# Heavy- and light-chain mutations in an antibody Fv against a DUF7683 domain protein

The target was a DUF7683 domain-containing protein from Flavobacteriaceae; the sequence shown may be one domain of it.

Target sequence: MKIIRMFDVFCKNSNQLVDEIVIPNLDVEVVKKLIDLKKGDINLYYQYEVKGKLKEHFENIGYNFQTDNFDYFLSCYQDN

The site combined strand residues, among them Phe10, Val18, Glu20, Phe73 and Tyr77, with loop residues such as Asn15, Gln16, Leu17, Tyr46 and Gln47. It therefore offered greasy and aromatic patches, polar side chains and several acids.

The binder was an antibody Fv. Its heavy and light chains are marked H: and L:, and residues are numbered sequentially along each chain.

Starting binder: VH: QVQLQESGPGLVAPSQSLSITCTVSGFSLTSAAVNWVRQPPGKGLEWLGMIRLGGGTTYNSALKSRLSISKDNSKSQVFLKMNSLHTDDTARYYCARRYFFSMDYWGQGTTLTVSS VL: DIVLTQSPASLSASVGETVTITCRASGNVGKQLAWYQQKQGKSPQLLVYYTDNLADGVPSRFSGSGSGTQYSLKINSLQPEDFGSYYCQHSFMSRWTFGGGTKLEIK

This is the structural model for those sequences.
Amino acid sequence: MKIIRMFDVFCKNSNQLVDEIVIPNLDVEVVKKLIDLKKGDINLYYQYEVKGKLKEHFENIGYNFQTDNFDYFLSCYQDN
Amino acid sequence: QVQLQESGPGLVAPSQSLSITCTVSGFSLTSAAVNWVRQPPGKGLEWLGMIRLGGGTTYNSALKSRLSISKDNSKSQVFLKMNSLHTDDTARYYCARRYFFSMDYWGQGTTLTVSS
Amino acid sequence: DIVLTQSPASLSASVGETVTITCRASGNVGKQLAWYQQKQGKSPQLLVYYTDNLADGVPSRFSGSGSGTQYSLKINSLQPEDFGSYYCQHSFMSRWTFGGGTKLEIK
């Protein structure tokens, strides 16, 4: 199964998906420790809001978040 | 004002291919994702797939081998193609705009009948 | 893929009653659960998104709730215009699935 990991970016005012930011080489096991992992999400396929420790982790890697205007979700897509 | 409108062939023979166009207005396909959903007569809704901002697609896993979704951002059009049609593919076909993890605006749908 | 099971498949209720429709997921959907109303001959309409947010223009007699694998749509003080079919919907890896539907008939 081929997957793509990205941030889905939603405008807070419209709830429209307005951007997708590809995340190369996501460290799944590190991320699992930083979130309230949904039961049964062994491979981190579910979506998680980017906030708190997860946000700090990605900021430390060099990502920037404009959370005043946008909601960011760590997402996993199965490719076509 | 946001609108989506589907147009398609109406009647198609089995084993042939379906092509339906969704024309959108009031928003840009460069900043919105669009879903396709169908509904057989008297039955429930079935999600077919989605095309995202950059053209990436996700499909219903049971139908993936027969489906293709594409778009032309400059024409404000999303295209659904389905191959190897069966009579079971008879349904009303909708396009709908993504809204968070849901769909806020739907077209009126277009009916496809697959019959000899 | 995550399967959504709606119950009941159909129900009849009188104007003024309160009804609850349930949607059970085969796996955790993390509140990514929406509800749609479809009146006969019409396109579906979004009622509730992300478990408990009402879509614009939806009357406050509609409410959603739930977490994990169990979700509900509640309609207080049922009105004649509420008859029709109701569908829950989720996403997983951006593959979306509907429940089988619940037909609400007014007595």

In the starting complex, CDR-H3 residues H:Arg98 to H:Phe101 covered target Phe10, Asn15 and Phe73. H:Arg52 in CDR-H2 formed a salt bridge with target Glu20, and the light chain reached target Tyr46, Gln47 and Tyr77. Both the structures and the effects on binding reported here come from computational prediction; none was measured in a laboratory. Each mutant was built on the incumbent, the best design up to that point.

## 1. H:A32S

The H:A32S mutant was predicted to outbind the incumbent, which here was the starting design, and it took that place. H:Ala32, in CDR-H1, had sat near target Gln16 and Leu17 without a defined contact. With serine there, the backbones of H:Ser32 and target Leu17 formed a hydrogen bond. Since that bond does not use the side chain, serine probably helped indirectly, perhaps by suiting the polar edge of the loop.

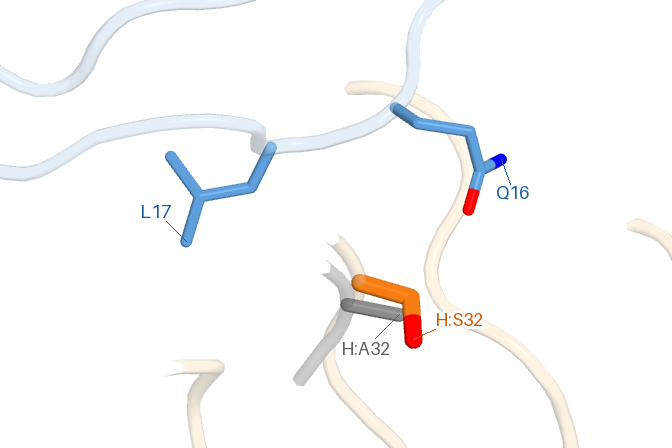
Close-up of H:A32S, with the old side chain in gray, the new one in orange, and target Gln16 and Leu17 in blue. Dashes in these pictures mark polar contacts in a single prediction; some don't hold up in repeat predictions, and the text doesn't count them.

## 2. H:S31K/H:F100V/L:S94P

The H:S31K/H:F100V/L:S94P mutant was predicted to bind the target far less tightly than the incumbent, which was retained. H:Ser31 (CDR-H1) had packed against target Val18, and H:Phe100 (CDR-H3) against target Phe10, Asn15 and Phe73. The side chain of L:Ser94 (CDR-L3) had bonded to the backbone of target Cys76. No reliable placement was predicted for the mutant, so its new contacts could not be read. Valine is smaller than phenylalanine and has no ring, which may have left the aromatic patch poorly filled, but the three mutations cannot be separated.

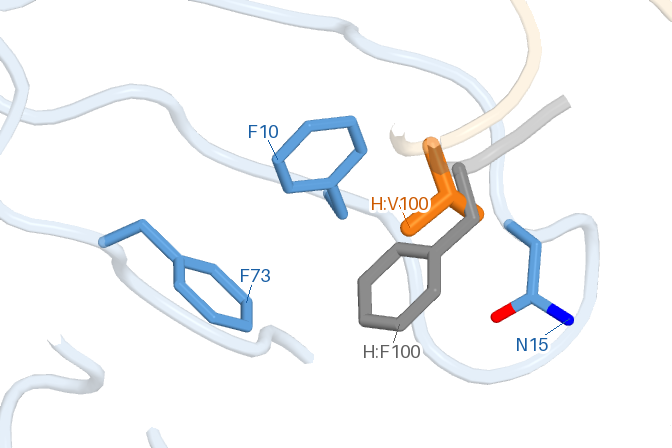
Close-up of H:F100V, with target Phe10, Asn15 and Phe73.

## 3. H:S31D/H:R98K

There was reason to expect, from the prediction, that H:S31D/H:R98K made binding to the target far weaker, and the incumbent stayed. H:Ser31 had packed on target Val18. H:Arg98, in CDR-H3, had lain against target Phe10, while its backbone held a hydrogen bond to target Gln16. The mutant's pose was too uncertain to show what replaced these contacts. Lysine keeps the positive charge of arginine, so charge loss at position 98 cannot be the explanation; the cause remained open.

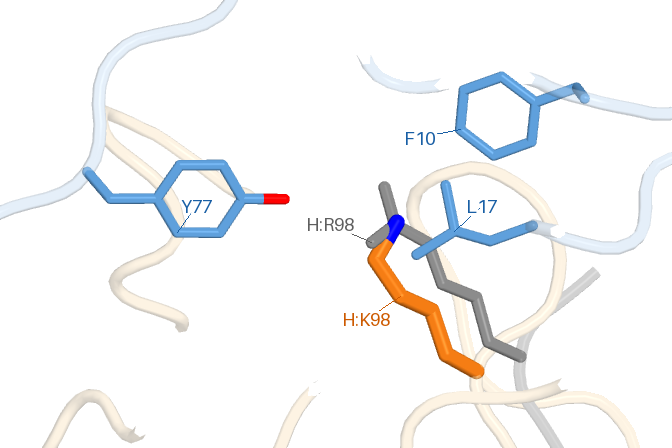
Close-up of H:R98K, with target Phe10, Leu17 and Tyr77.

## 4. H:L53F/H:F101L/L:S94I

The H:L53F/H:F101L/L:S94I mutant was expected to bind the target far less avidly than the incumbent, which was kept. H:Leu53 (CDR-H2) had packed along target Leu17, Val18, Asp19 and Glu20, and H:Phe101 (CDR-H3) against target Phe10, Gln47 and Phe73. L:Ser94 had bonded to the backbone of target Cys76. Again the modelled complex was not trustworthy enough to compare contacts. Isoleucine cannot make a side-chain hydrogen bond as serine did, a plausible contribution to a loss shared by three mutations.

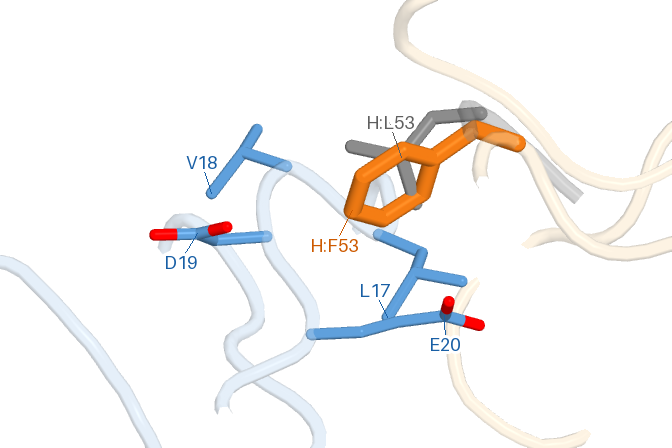
Close-up of H:L53F, with target Leu17, Val18, Asp19 and Glu20.

## 5. H:S31D/H:F101M/L:F92Y

The model indicated that H:S31D/H:F101M/L:F92Y weakened the interface with the target, so the incumbent held. This time the contacts were legible. H:Met101 still packed on target Phe10, Gln47 and Phe73, and L:Tyr92 (CDR-L3) still covered target Tyr46, as the phenylalanines had. H:Arg97 even gained a hydrogen bond to target Gln16. H:Asp31, however, no longer packed on target Val18 as H:Ser31 had. A charged side chain beside an apolar valine is a likely mismatch, though the other two mutations may also have contributed.

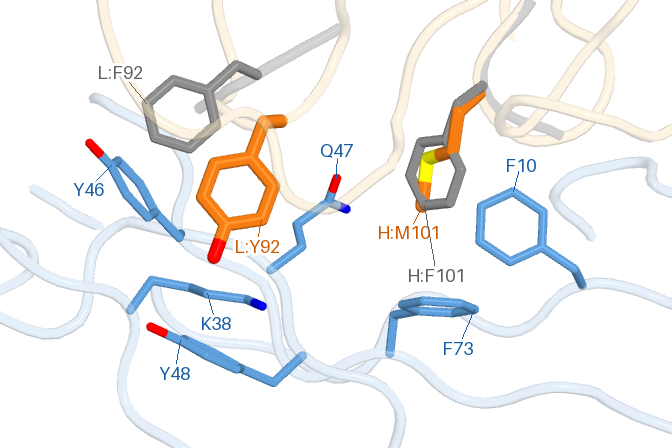
Close-up of H:F101M and L:F92Y, with target Phe10, Lys38, Tyr46, Gln47, Tyr48 and Phe73.

## 6. H:Y99K/L:G30N

The H:Y99K/L:G30N mutant was predicted to underperform the incumbent by a wide margin and was not carried forward. H:Tyr99, in CDR-H3, had both packed on target Asn15 and hydrogen-bonded to it. L:Gly30, in CDR-L1, had merely sat near target Lys38. The prediction gave no dependable arrangement for the mutant. Lysine lacks the flat aromatic ring that tyrosine had laid on target Asn15, which may explain part of the loss.

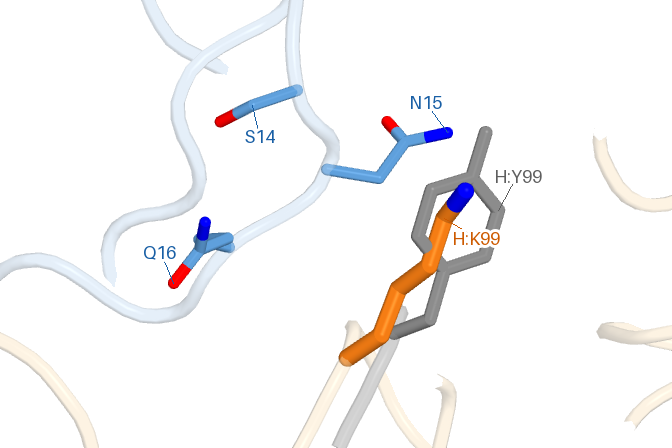
Close-up of H:Y99K, with target Ser14, Asn15 and Gln16.

## 7. H:M103L/L:V29A/L:W96F

The H:M103L/L:V29A/L:W96F mutant may well bind the target less tightly than the incumbent, according to the prediction, and the incumbent remained. None of these positions, in CDR-H3, CDR-L1 and CDR-L3 respectively, held a lasting target contact before or after mutation. Elsewhere, H:Ser32 gained a hydrogen bond to target Gln16, the backbone of L:Asn28 gained one to target Tyr46, and L:Phe92 reached target Tyr45, while H:Arg52 stopped packing on target Leu17. These contacts do not account for the decline.

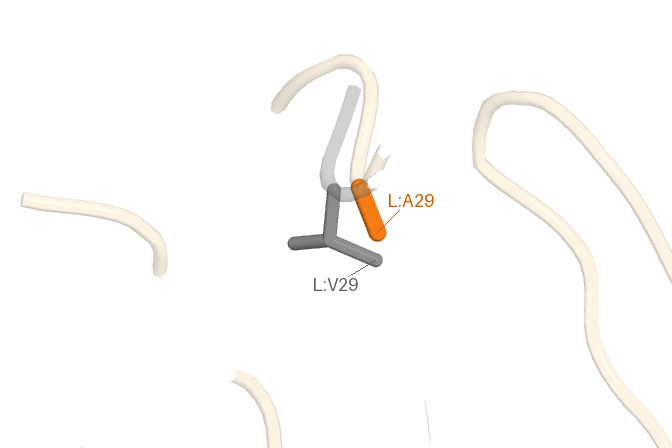
Close-up of L:V29A, with no target residue near enough to be drawn.

## 8. H:L53D/H:Y59A/H:F101D

There was reason to expect, on the model's evidence, that H:L53D/H:Y59A/H:F101D made binding to the target far weaker; the incumbent was unchanged. H:Leu53 had packed on target Leu17, Val18, Asp19 and Glu20, H:Tyr59 (CDR-H2) on target Asn80, and H:Phe101 on target Phe10, Gln47 and Phe73. The mutant's contacts could not be resolved with confidence. Aspartate at position 53 would place a negative charge near target Asp19 and Glu20, where repulsion is likely, but the other two mutations also removed large aromatic side chains.

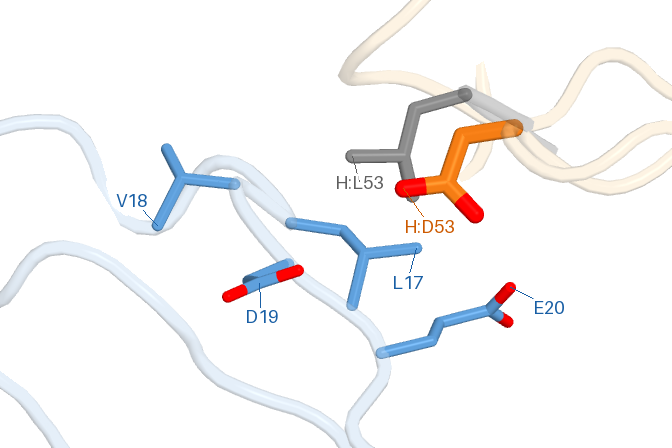
Close-up of H:L53D, with target Leu17, Val18, Asp19 and Glu20.

## 9. H:S32Y/H:Y99L

The H:S32Y/H:Y99L mutant was predicted to bind the target far less avidly than the incumbent, which stood. H:Ser32 had paired with target Leu17 through backbone hydrogen bonding, and H:Tyr99 had packed on and bonded to target Asn15. No credible pose emerged for the mutant. Leucine, like lysine in the earlier mutant at position 99, lacks an aromatic ring, a possible reason for the loss; the much larger tyrosine at position 32 could not be ruled out.

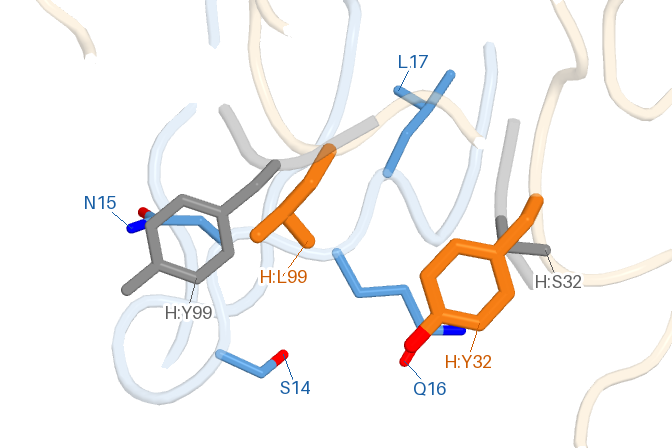
Close-up of H:Y99L and H:S32Y, with target Ser14, Asn15, Gln16 and Leu17.

## 10. H:S32T/L:G30Y/L:R95Y

The model indicated that H:S32T/L:G30Y/L:R95Y weakened the interface with the target, and the incumbent was retained. L:Tyr30 gained packing on target Lys38 and a hydrogen bond to the backbone of target Lys39. H:Thr32 exchanged the backbone pairing with target Leu17 for a hydrogen bond to target Gln16, and L:Tyr95 (CDR-L3) lost the bond that L:Arg95 had made to target Gln78. H:Arg52 and L:Asn28 also lost packing. The new light-chain contacts probably did not offset these losses, although no single mutation could be blamed.

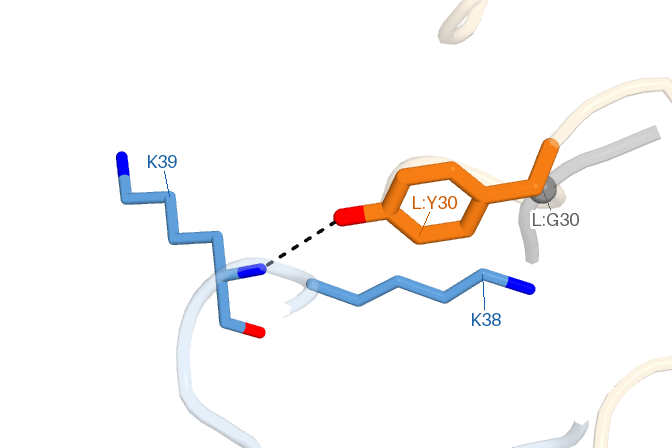
Close-up of L:G30Y, with target Lys38 and Lys39.

## 11. H:G54K/L:S94N

The H:G54K/L:S94N mutant was predicted to outbind the incumbent and replaced it. H:Gly54, in CDR-H2, had made no steady contact; H:Lys54 formed a salt bridge with target Asp19 and a side-chain hydrogen bond to the backbone of target Glu20. L:Asn94 kept packing on target Tyr77 and hydrogen-bonded to it, in place of the serine's bond to the backbone of target Cys76. A positive charge suits this acidic stretch, a likely source of the gain, but L:S94N may have shared in it.

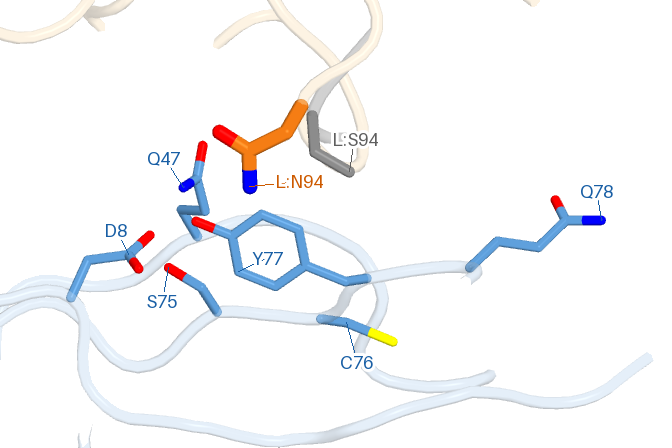
Close-up of L:S94N, with target Asp8, Gln47, Ser75, Cys76, Tyr77 and Gln78.

## 12. H:R52N/H:D104R

The H:R52N/H:D104R mutant may well bind the target far less tightly than the incumbent, the prediction suggested, so the incumbent stayed. H:Arg52 had formed salt bridges with target Glu20 and Asp79 and packed on target Leu17, Glu20 and Tyr77. H:Asn52 kept only a hydrogen bond to, and packing on, target Glu20. H:Asp104 (CDR-H3) had been near target Gln16, whereas H:Arg104 made no steady contact. The backbone bond between H:Ser32 and target Leu17 also disappeared. Neutral asparagine cannot form salt bridges, which probably mattered, though H:D104R was present too.

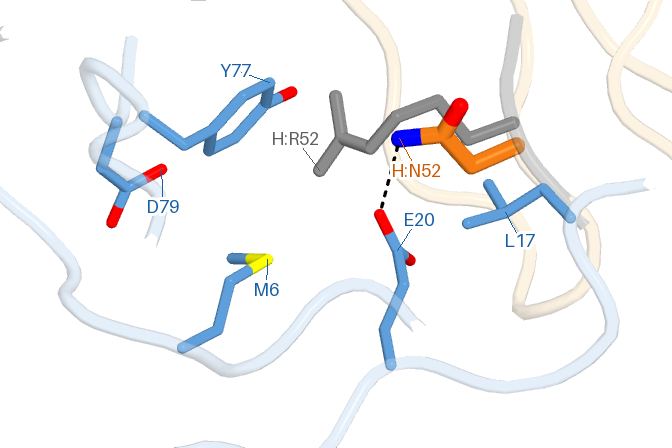
Close-up of H:R52N, with target Met6, Leu17, Glu20, Tyr77 and Asp79.

## 13. H:S31T/H:T58V/L:S91D

There was reason to expect, from the modelled complex, that H:S31T/H:T58V/L:S91D made binding to the target stronger, and this mutant became the incumbent. H:Thr31 packed on target Val18, H:Val58 (CDR-H2) packed on target Tyr77, and L:Asp91 (CDR-L3) hydrogen-bonded to target Gln47; the residues they replaced had only been nearby. H:Arg52 gained a salt bridge with target Asp8 but lost packing on target Leu17 and Glu20. The added apolar surface of threonine and valine plausibly helped, but the gain belongs to the set.

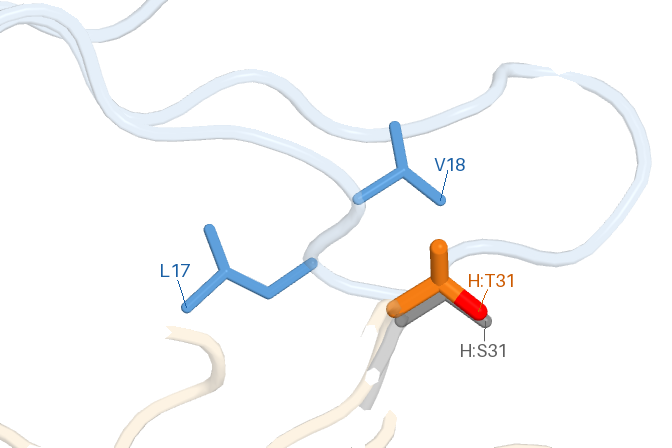
Close-up of H:S31T, with target Leu17 and Val18.

## 14. L:Y49N/L:M93Y

The L:Y49N/L:M93Y mutant was expected to bind the target less avidly than the incumbent, which was kept. L:Tyr93, in CDR-L3, spread its packing from target Tyr45 and Cys76 to include Ile3, Tyr77 and Gln78. L:Asn49, in the framework, lost the hydrogen bond that L:Tyr49 had made to target Asn15, and L:Ile2 no longer packed on target Tyr46. Asparagine is shorter than tyrosine and may not have reached far enough, but the effect of each mutation remained unresolved.

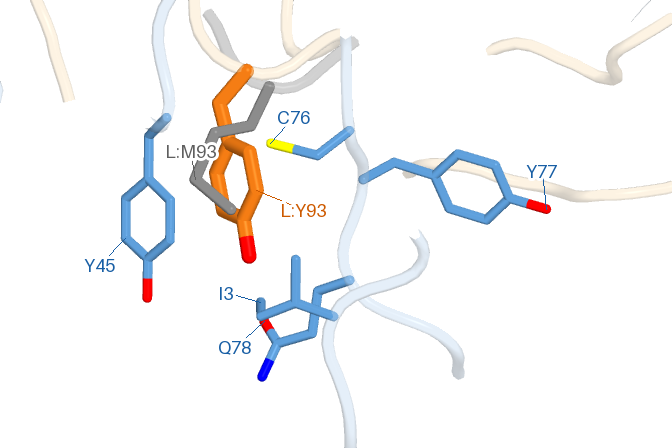
Close-up of L:M93Y, with target Ile3, Tyr45, Cys76, Tyr77 and Gln78.

## 15. L:G27L/L:V29S/L:N94W

The model indicated that L:G27L/L:V29S/L:N94W weakened the interface with the target, and the incumbent held. In CDR-L1, L:Leu27 remained merely close to target Tyr46, while L:Ser29 began to pack on it. L:Trp94 covered target Met6, Asp8, Leu17, Glu20 and Tyr77 and bonded to target Asp8, but gave up the asparagine's bonds to target Ser75 and the Cys76 backbone. H:Arg52 lost its salt bridge with target Asp8, and H:Ser32 its backbone bond to target Leu17. The bulky tryptophan may have disturbed these neighbors, though it was not tested alone.

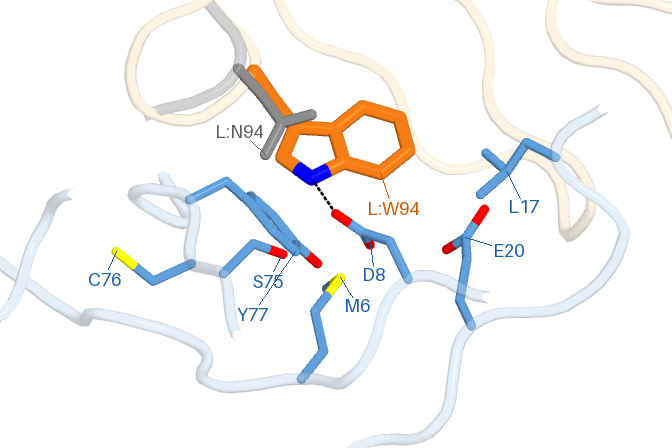
Close-up of L:N94W, with target Met6, Asp8, Leu17, Glu20, Ser75, Cys76 and Tyr77.

## 16. L:D91S

The L:D91S mutant was predicted to underperform the incumbent by a wide margin, and the incumbent was retained. This single mutation restored the earlier serine and lost the hydrogen bond from L:Asp91 to target Gln47. H:Thr31 also stopped packing on target Val18, H:Lys54 on target Glu20, and H:Arg52 lost its salt bridge with target Asp8. Serine is smaller and uncharged, and probably could not replace the aspartate's contact. The size of the predicted drop tied much of the incumbent's advantage to L:Asp91 in this context.

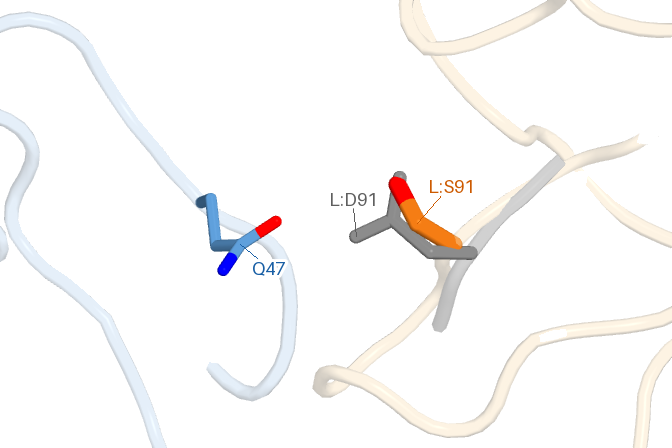
Close-up of L:D91S, with target Gln47.

## Final design

The best design overall was the mutant from section 13, which carried H:A32S, H:G54K, L:S94N, H:S31T, H:T58V and L:S91D. It was predicted to bind far better than the starting design, with a confidently modelled interface.

Final binder: VH: QVQLQESGPGLVAPSQSLSITCTVSGFSLTTSAVNWVRQPPGKGLEWLGMIRLKGGTVYNSALKSRLSISKDNSKSQVFLKMNSLHTDDTARYYCARRYFFSMDYWGQGTTLTVSS VL: DIVLTQSPASLSASVGETVTITCRASGNVGKQLAWYQQKQGKSPQLLVYYTDNLADGVPSRFSGSGSGTQYSLKINSLQPEDFGSYYCQHDFMNRWTFGGGTKLEIK

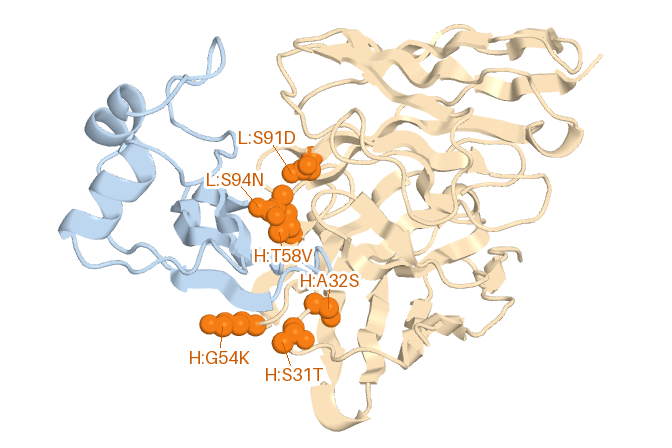
The whole final complex, with the target in pale blue, the binder in pale orange, and side chains that differ from the start as orange spheres.

## What this target wants from a binder

The predictions favored positive charge in CDR-H2 opposite the target's acids: H:Arg52 bridged target Asp8 and Glu20, and H:Lys54 bridged Asp19. Between them, H:Leu53 supplied an apolar contact; phenylalanine and aspartate there appeared only in mutants that fared far worse.

In CDR-H1, a small serine at H:32 was favored on its own evidence, while threonine and tyrosine appeared only in losing combinations. At H:31, threonine suited target Val18, whereas lysine and aspartate were never in a winning set.

CDR-H3 appeared to need its aromatic side chains at H:99, H:100 and H:101 against target Asn15, Phe10 and Phe73, and arginine at H:98. Every replacement tried there accompanied a loss, although none was isolated.

On the light chain, L:Asp91 had the clearest support, through target Gln47. A modest polar residue at L:94 was favored over proline, isoleucine or tryptophan, and L:Tyr49 was best left alone. The predictions advised against acids beside target Asp19 and Glu20, against bulk at H:32, and against assuming that residues without target contacts can be changed freely.